Interviewer: The target is UPF0122 protein FEZ08_09760, from the Terrabacteria group: MEKKVRLISLYELYQQLFTEKQQAYFEEYYFEDLSLAEIAENHQVSRNAVHDQVKKVEHGLETYEAKLGMLEMAMTYEQLLEKIYAAESLETVKALLDEARIEVEVTIGRD

The starting nanobody, numbered sequentially along its chain, is: DVQLQASGGGSVQAGGSLRLSCVASQNILSFLYIGWYRQVPGSQRERVALINRLTTYYAGSVEGRFTISRDNAKNSIYLQMNNLKPEDSAVYYCRADSSDSYWGQGTQVTVSS

Computed backbone of the complex, before any changes:
């Protein structure tokens, strides 16, 4: 997965865990294509301060994903749903659901 | 090559409503995000509203007044603009983003007091 695509996908999931300032800087950089210098001018701070905050958000996104795994889980469910939608028999659907149930039990420690 | 065709701009009095439409030449679920930007001459383009898989993003100045939506079957997004104000006057652009950015032609929105 390309770095920009990954970071924006993670941001969709974890954005509420960051401060309003961090959200503004990240969105201006990644959604509005502003340079660090332009963001710094808009907020009357140094370019280094903006850079540090954007990097802190990028690192924080990966840290949250390493601990919580929400993107990995979302991708797993999406792949399962695609397989179920494409299935041509009830037997295939039940097999996919049985496999998914085992994975859930492993993930939450119920086995 | 991605093509985005925006429509629905026009003139309206303050307090009025407009609905912008943007039709993409490909499945809009293939984009990382898609949405609306606006620009007043001499200023930077600003994000108005974006939609990606699960989340919508709005500029603070339009939140509560504008609503972005999509129709995947028609490869289209919409911007419902209610309670329009003179400061909403701008050229509005449809943008889709993936590894590259794609821009539609602008559509003028003019709000008179």

Designer: Nothing here has been made or tested; the structures and binding effects are all computed.

Interviewer: The first round is D97Y, in the binder's CDR3, where D97 forms a salt bridge with the target's K4. Is the variant a poorer binder?

Designer: No, it is predicted to be better, and becomes the template for further substitutions. Y97 rests against K4, and the binder's R95 no longer sits near that like charge, though its Y57 loses the target's Q15. An aromatic ring along the lysine's hydrocarbon stem may be worth more than an exposed ion pair.

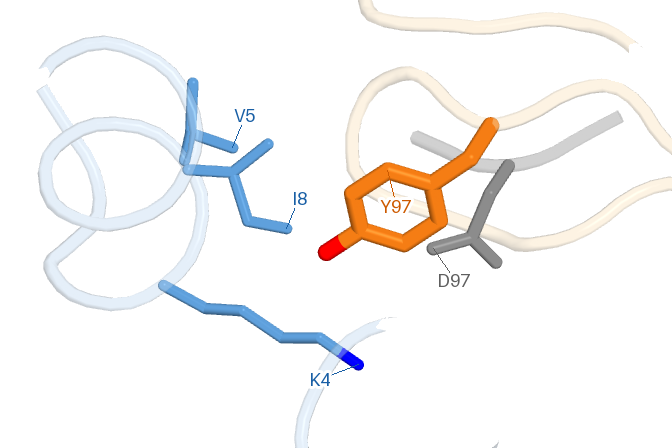
D97Y beside the target's K4, V5 and I8, with the old side chain gray, the new one orange and target residues blue. Dashes in these pictures mark polar contacts in a single prediction; a bond that most other predictions lack is treated as absent in the text.

Interviewer: In CDR1, L32 lies against the target's V5 and I8. Does L32E improve binding?

Designer: No, predicted binding is far worse, with no reliable docking arrangement. Those hydrophobic side chains probably cannot compensate a carboxylate for the water it sheds.

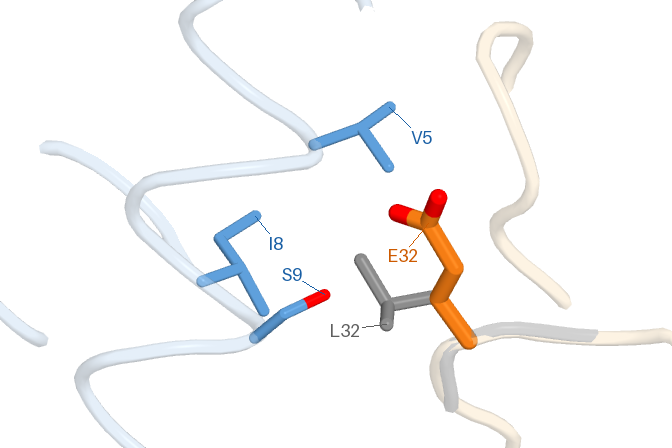
L32E overlaid on the template's pose, near the target's V5, I8 and S9.

Interviewer: CDR2's Y57 contacts the target's Y11 and F31. How would you rate Y57L for affinity?

Designer: Negative, most likely, in the prediction. Leucine keeps F31 but loses Y11, presumably for lack of reach. Elsewhere, the binder's Q44 shifts from the target's E38 to L34 and N42.

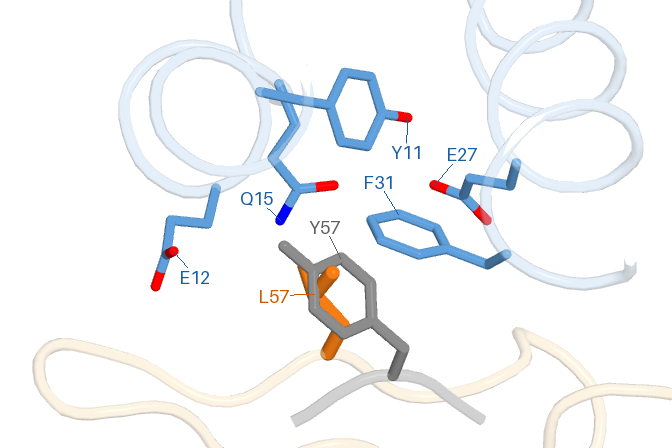
Y57L with the target's Y11, Q15 and F31.

Interviewer: Suppose we introduce S99I in CDR3, where serine just grazes the target's E2 and V5. What happens?

Designer: Binding is expected to weaken. Isoleucine finds no lasting partner, so it may simply add exposed hydrophobic surface.

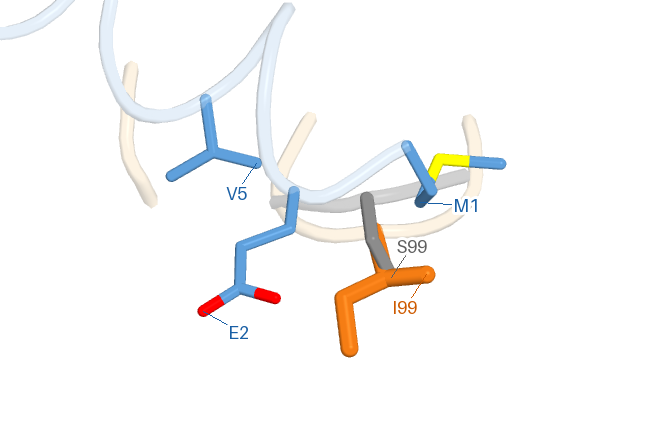
S99I near the target's M1, E2 and V5.

Interviewer: CDR1's Y33 sits against the target's I8 and F31. What does Y33W do to the strength of the complex?

Designer: It weakens the modelled complex greatly, leaving its geometry uncertain. The larger ring system may not fit the space.

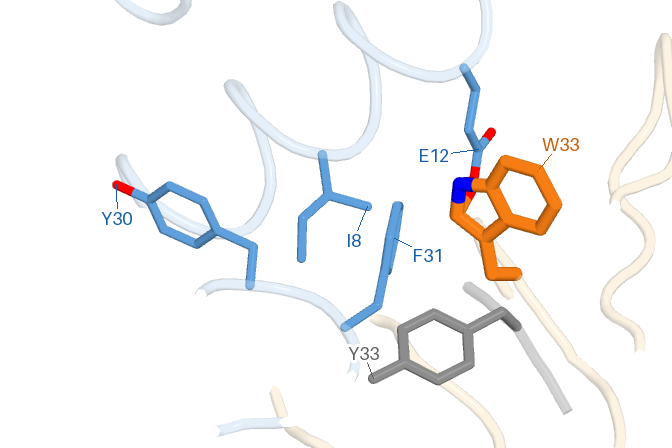
Y33W with the target's I8, Y30 and F31.

Interviewer: Back to Y57, which touches the target's Y11 and F31. Is Y57A a poorer binder than the template?

Designer: Yes, it is predicted to be poorer. Alanine holds no steady contact, apparently being too short to reach either ring.

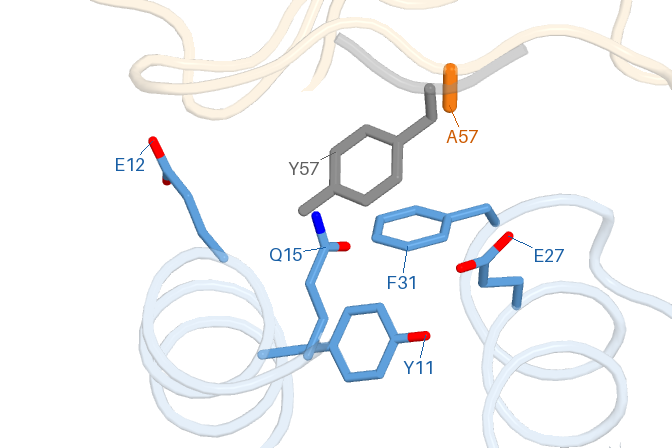
Y57A with the target's Y11, Q15 and F31.

Interviewer: CDR3's S98 only brushes the target's V5. Does S98A help?

Designer: No, the computed effect is roughly neutral, and the template stands. Alanine brushes V5 too, suggesting the hydroxyl contributes little.

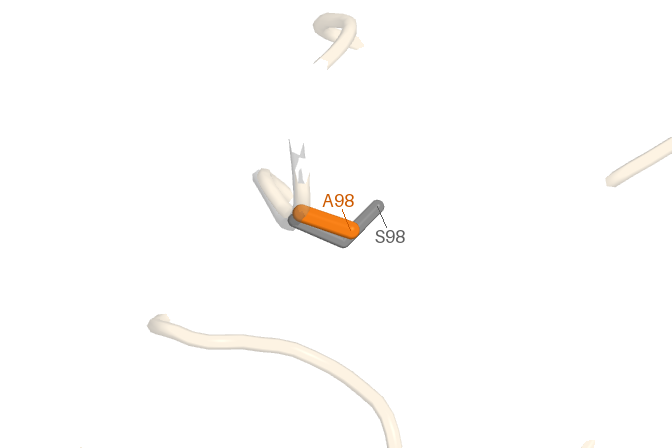
S98A, with no target residue close enough to be drawn.

Interviewer: Rate L54R, T55S and Y57L together, all in CDR2. L54 lies against the target's E12 and hydrogen-bonds to it through the backbone, T55 skims E12 and Q15, and Y57 meets Y11 and F31.

Designer: The prediction is negative. R54 hardly reaches the target's E12 and L13, S55 has no stable contact, and L57 touches E27 and F31. Loosening the hold on E12 may matter, but Y57L is also unfavorable alone.

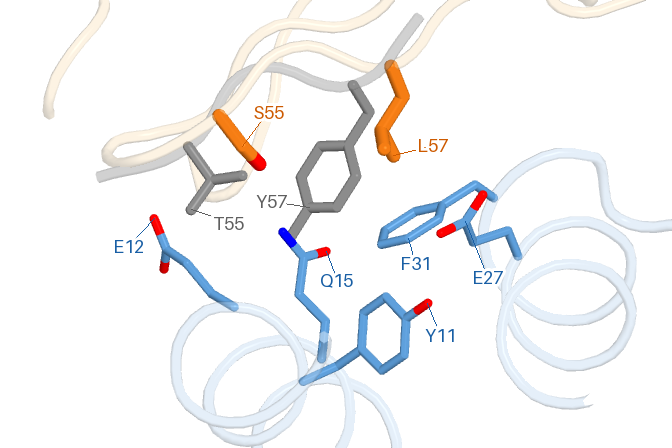
Y57L and T55S with the target's Y11, E12, Q15, E27 and F31.

Interviewer: Suppose Y33D replaces the ring that meets the target's I8 and F31. What then?

Designer: Predicted binding falls sharply, and no convincing complex emerges. Aspartate removes the ring and brings charge to a hydrophobic patch, both probably costly.

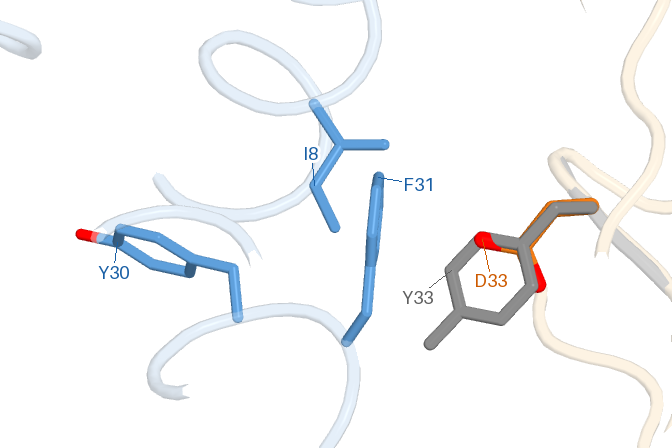
Y33D overlaid on the template's pose, near the target's I8, Y30 and F31.

Interviewer: What does L54N do to the complex, given L54's packing and backbone hydrogen bond with the target's E12?

Designer: It is expected to weaken it severely, and the binder's placement becomes unreliable. Asparagine could make the same backbone bond, so leucine's nonpolar surface may be what is missed.

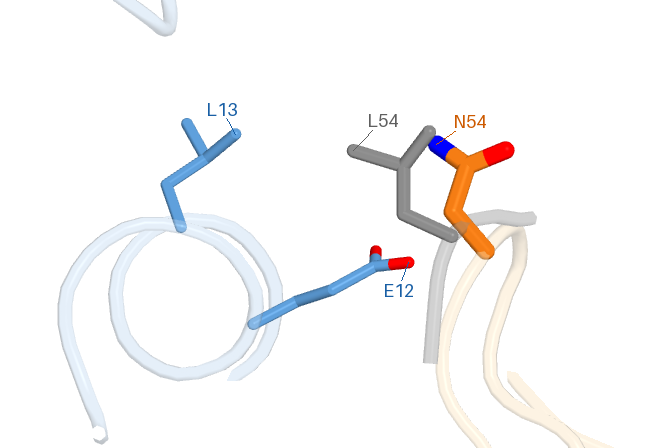
L54N beside the target's E12 and L13.

Interviewer: Next are L54I, Y57L and Y97S, where the old residues contact the target's E12, its Y11 and F31, and its K4, respectively. Is this a poorer binder?

Designer: Yes, far poorer by prediction, with no dependable pose. Several contact sites change at once, so no single substitution can be blamed.

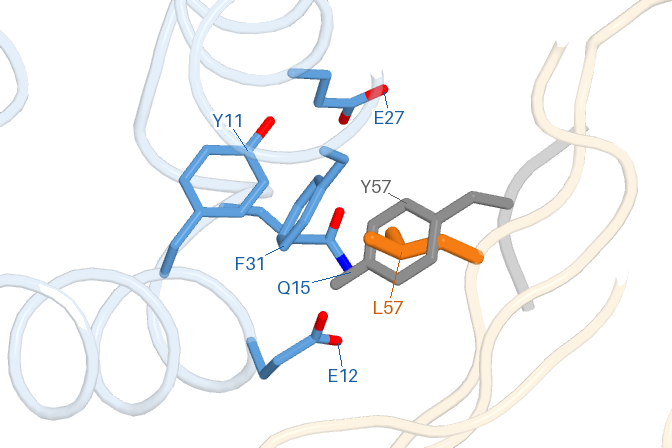
Y57L with the target's Y11, E27 and F31.

Interviewer: Does S99R improve on the serine's glancing contact with the target's E2 and V5?

Designer: No, computed binding is much worse, and the docking is unresolved despite the nearby glutamate. Since isoleucine also does poorly, this loop may need a small residue, though the contacts don't explain so large a loss.

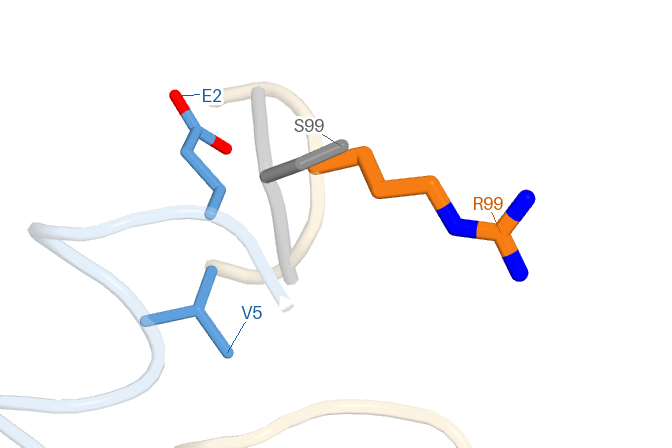
S99R overlaid on the template's pose, near the target's E2 and V5.

Interviewer: CDR2's N52 touches and hydrogen-bonds to the target's E12. Is N52L positive, negative or null?

Designer: Positive, by prediction, and it becomes the template. Leucine gives up that bond but contacts both E12 and F31, while the binder's T55 now presses against E12 and hydrogen-bonds to it through backbone and side chain. Leucine seems to extend the hydrophobic patch while its neighbor satisfies the carboxylate.

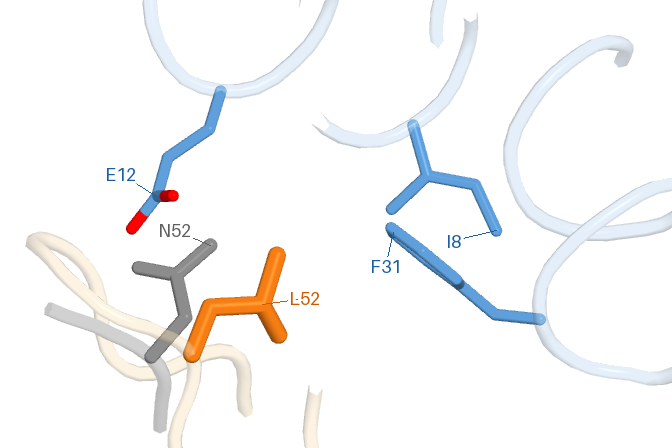
N52L with the target's I8, E12 and F31.

Interviewer: Suppose this template takes L54Y, T55S and Y57L. L54 and T55 both touch and hydrogen-bond to the target's E12. Y57 now contacts Y11, Q15, E27 and F31, with a hydrogen bond to Q15. What happens?

Designer: Binding is expected to improve, and all three are carried forward. Y54 keeps its hold on the target's E12, adds packing with L13 and A74, and hydrogen-bonds to E78. S55 retains the bonds to E12. L57 keeps only F31, and the binder's R47 loses a salt bridge to the target's E32. Tyrosine's reach is a plausible source of the gain, but no variant isolates it.

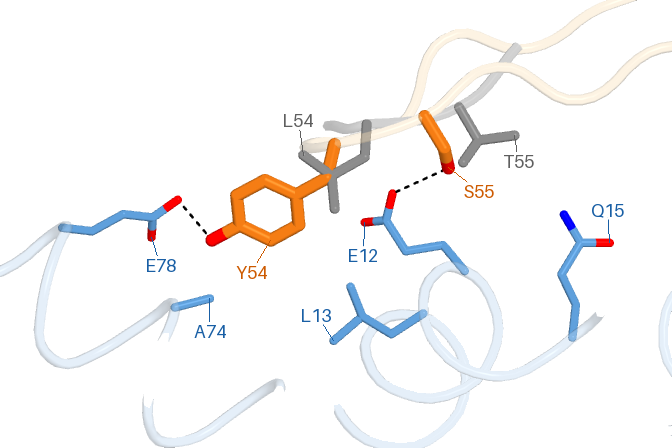
L54Y and T55S with the target's E12, L13, A74 and E78.

Interviewer: L52 rests on the target's E12 and F31. What does L52E do to the strength of the complex?

Designer: It weakens it in the prediction. Although the binder's S55 gains packing with the target's E12, E52 loses F31 and puts its own negative charge beside E12, which probably repels it.

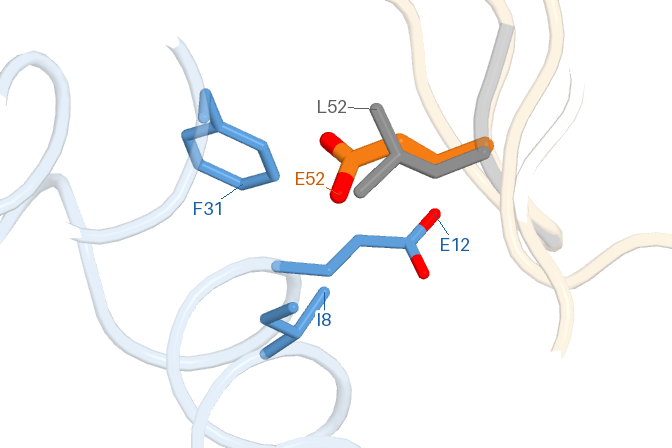
L52E with the target's I8, E12 and F31.

Interviewer: Is Y33I, at the contact with the target's I8 and F31, a poorer binder than the template?

Designer: Yes, it is predicted to be much poorer. Yet isoleucine still touches both, and the binder's S55 gains packing with the target's E12, so the contacts don't explain it. Tyrosine's flat shape may matter.

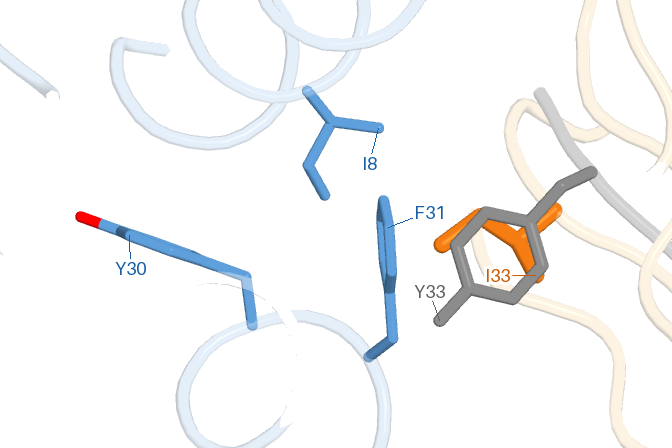
Y33I with the target's I8, Y30 and F31.

Interviewer: Now Y33Q, R53Y and Y54V. Y33 meets the target's I8 and F31. CDR2's R53 has a backbone bond to E12 and a salt bridge to E78, and Y54 spans E12, L13, A74 and E78. Does binding improve?

Designer: No, it is computed to be far worse, without a trustworthy pose. The set removes both tyrosines and the residues that bond to E78, and their shares of the loss cannot be separated.

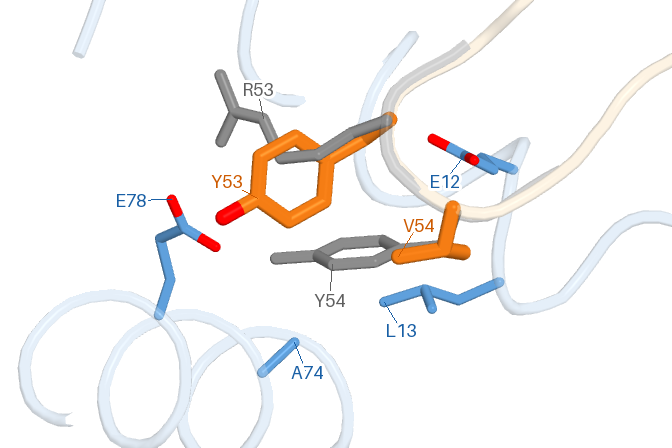
Y54V and R53Y with the target's E12, L13, A74 and E78.

Interviewer: How do you rate L52F, R53S and S98R? L52 contacts the target's E12 and F31, R53 bonds to E12 and E78, and S98 grazes V5.

Designer: Most likely null for predicted affinity, so the template stays. F52 keeps leucine's partners, R98 still grazes V5, and S53 keeps the backbone bond but loses the salt bridge. The binder's L32 gains the target's S9, and S55 adds a bond to E12's backbone. The salt bridge may be dispensable, or those gains may offset it.

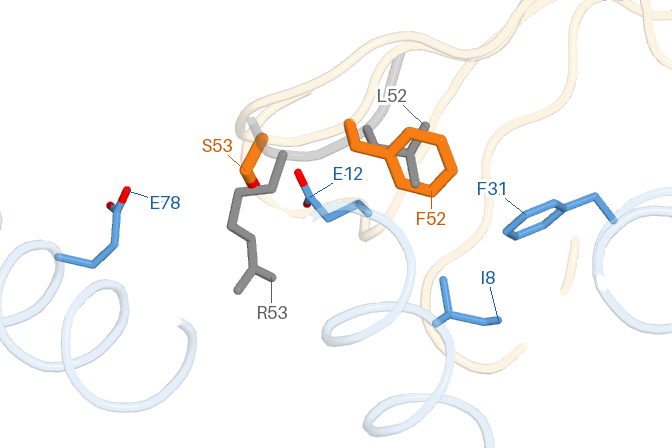
L52F and R53S with the target's I8, E12, F31 and E78.

Interviewer: Suppose we introduce Y33F, L52W and Y54P. Y33 touches the target's I8 and F31, L52 its E12 and F31, and Y54 its E12, L13, A74 and E78. What follows?

Designer: Binding is expected to weaken greatly. F33 keeps its partners and W52 spreads onto the target's I8, Y11 and Q15, but P54 scarcely meets E12. The binder's R53 and S55 lose their hydrogen bonds to E12, and its R95 again nears the target's K4. Proline lacks a backbone NH and may distort the loop, though tryptophan's bulk or the missing hydroxyl at 33 could contribute.

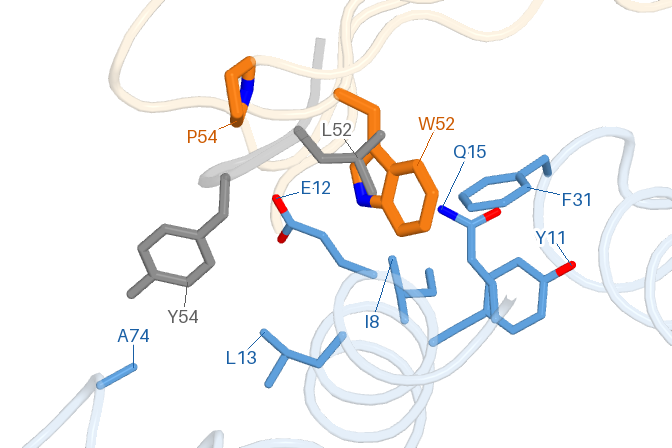
L52W and Y54P with the target's I8, E12, L13, F31 and A74.

Interviewer: Which design is best overall?

Designer: The one carrying N52L, L54Y, T55S, Y57L and D97Y, predicted to bind far better than the start, with a confidently modelled interface: DVQLQASGGGSVQAGGSLRLSCVASQNILSFLYIGWYRQVPGSQRERVALILRYSTLYAGSVEGRFTISRDNAKNSIYLQMNNLKPEDSAVYYCRAYSSDSYWGQGTQVTVSS

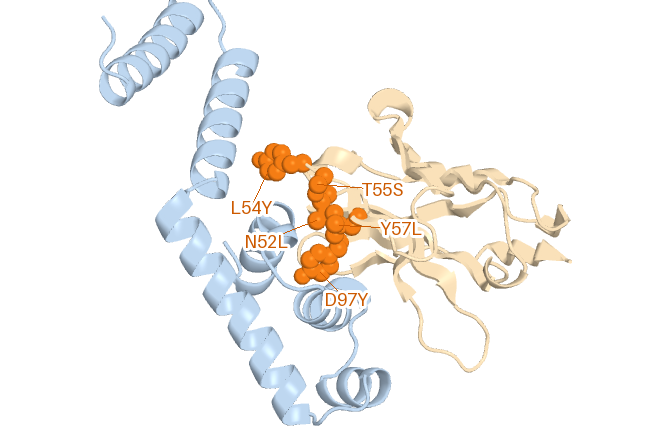
The whole final complex, target pale blue and binder pale orange, with side chains that differ from the start as orange spheres.

Interviewer: What does this target want from a binder?

Designer: The predictions favor hydrophobic cover for the target's V5, I8 and F31, supplied by the binder's L32, Y33, L50, L52 and L57. Position 33 prefers tyrosine to every substitution tried alone. At 57, tyrosine beats smaller residues in isolation, and leucine succeeds only in combination.

They also favor hydrogen bonds to the target's E12 from the backbone of binder residues 53 to 55 and a hydroxyl at 55. Tyrosine at 54 reaches the target's L13, A74 and E78, and tyrosine at 97 suits its K4. Around these, the binder's Y37 and R95 bond to the backbone of the target's F31, while R47, R53 and R95 pair with its E27, E78 and D33, though none of those bonds is probed alone.

They disfavor acidic residues at binder positions 32, 33 and 52, asparagine at 54, bulk at 99, and combinations that loosen CDR2's hold on the target's E12.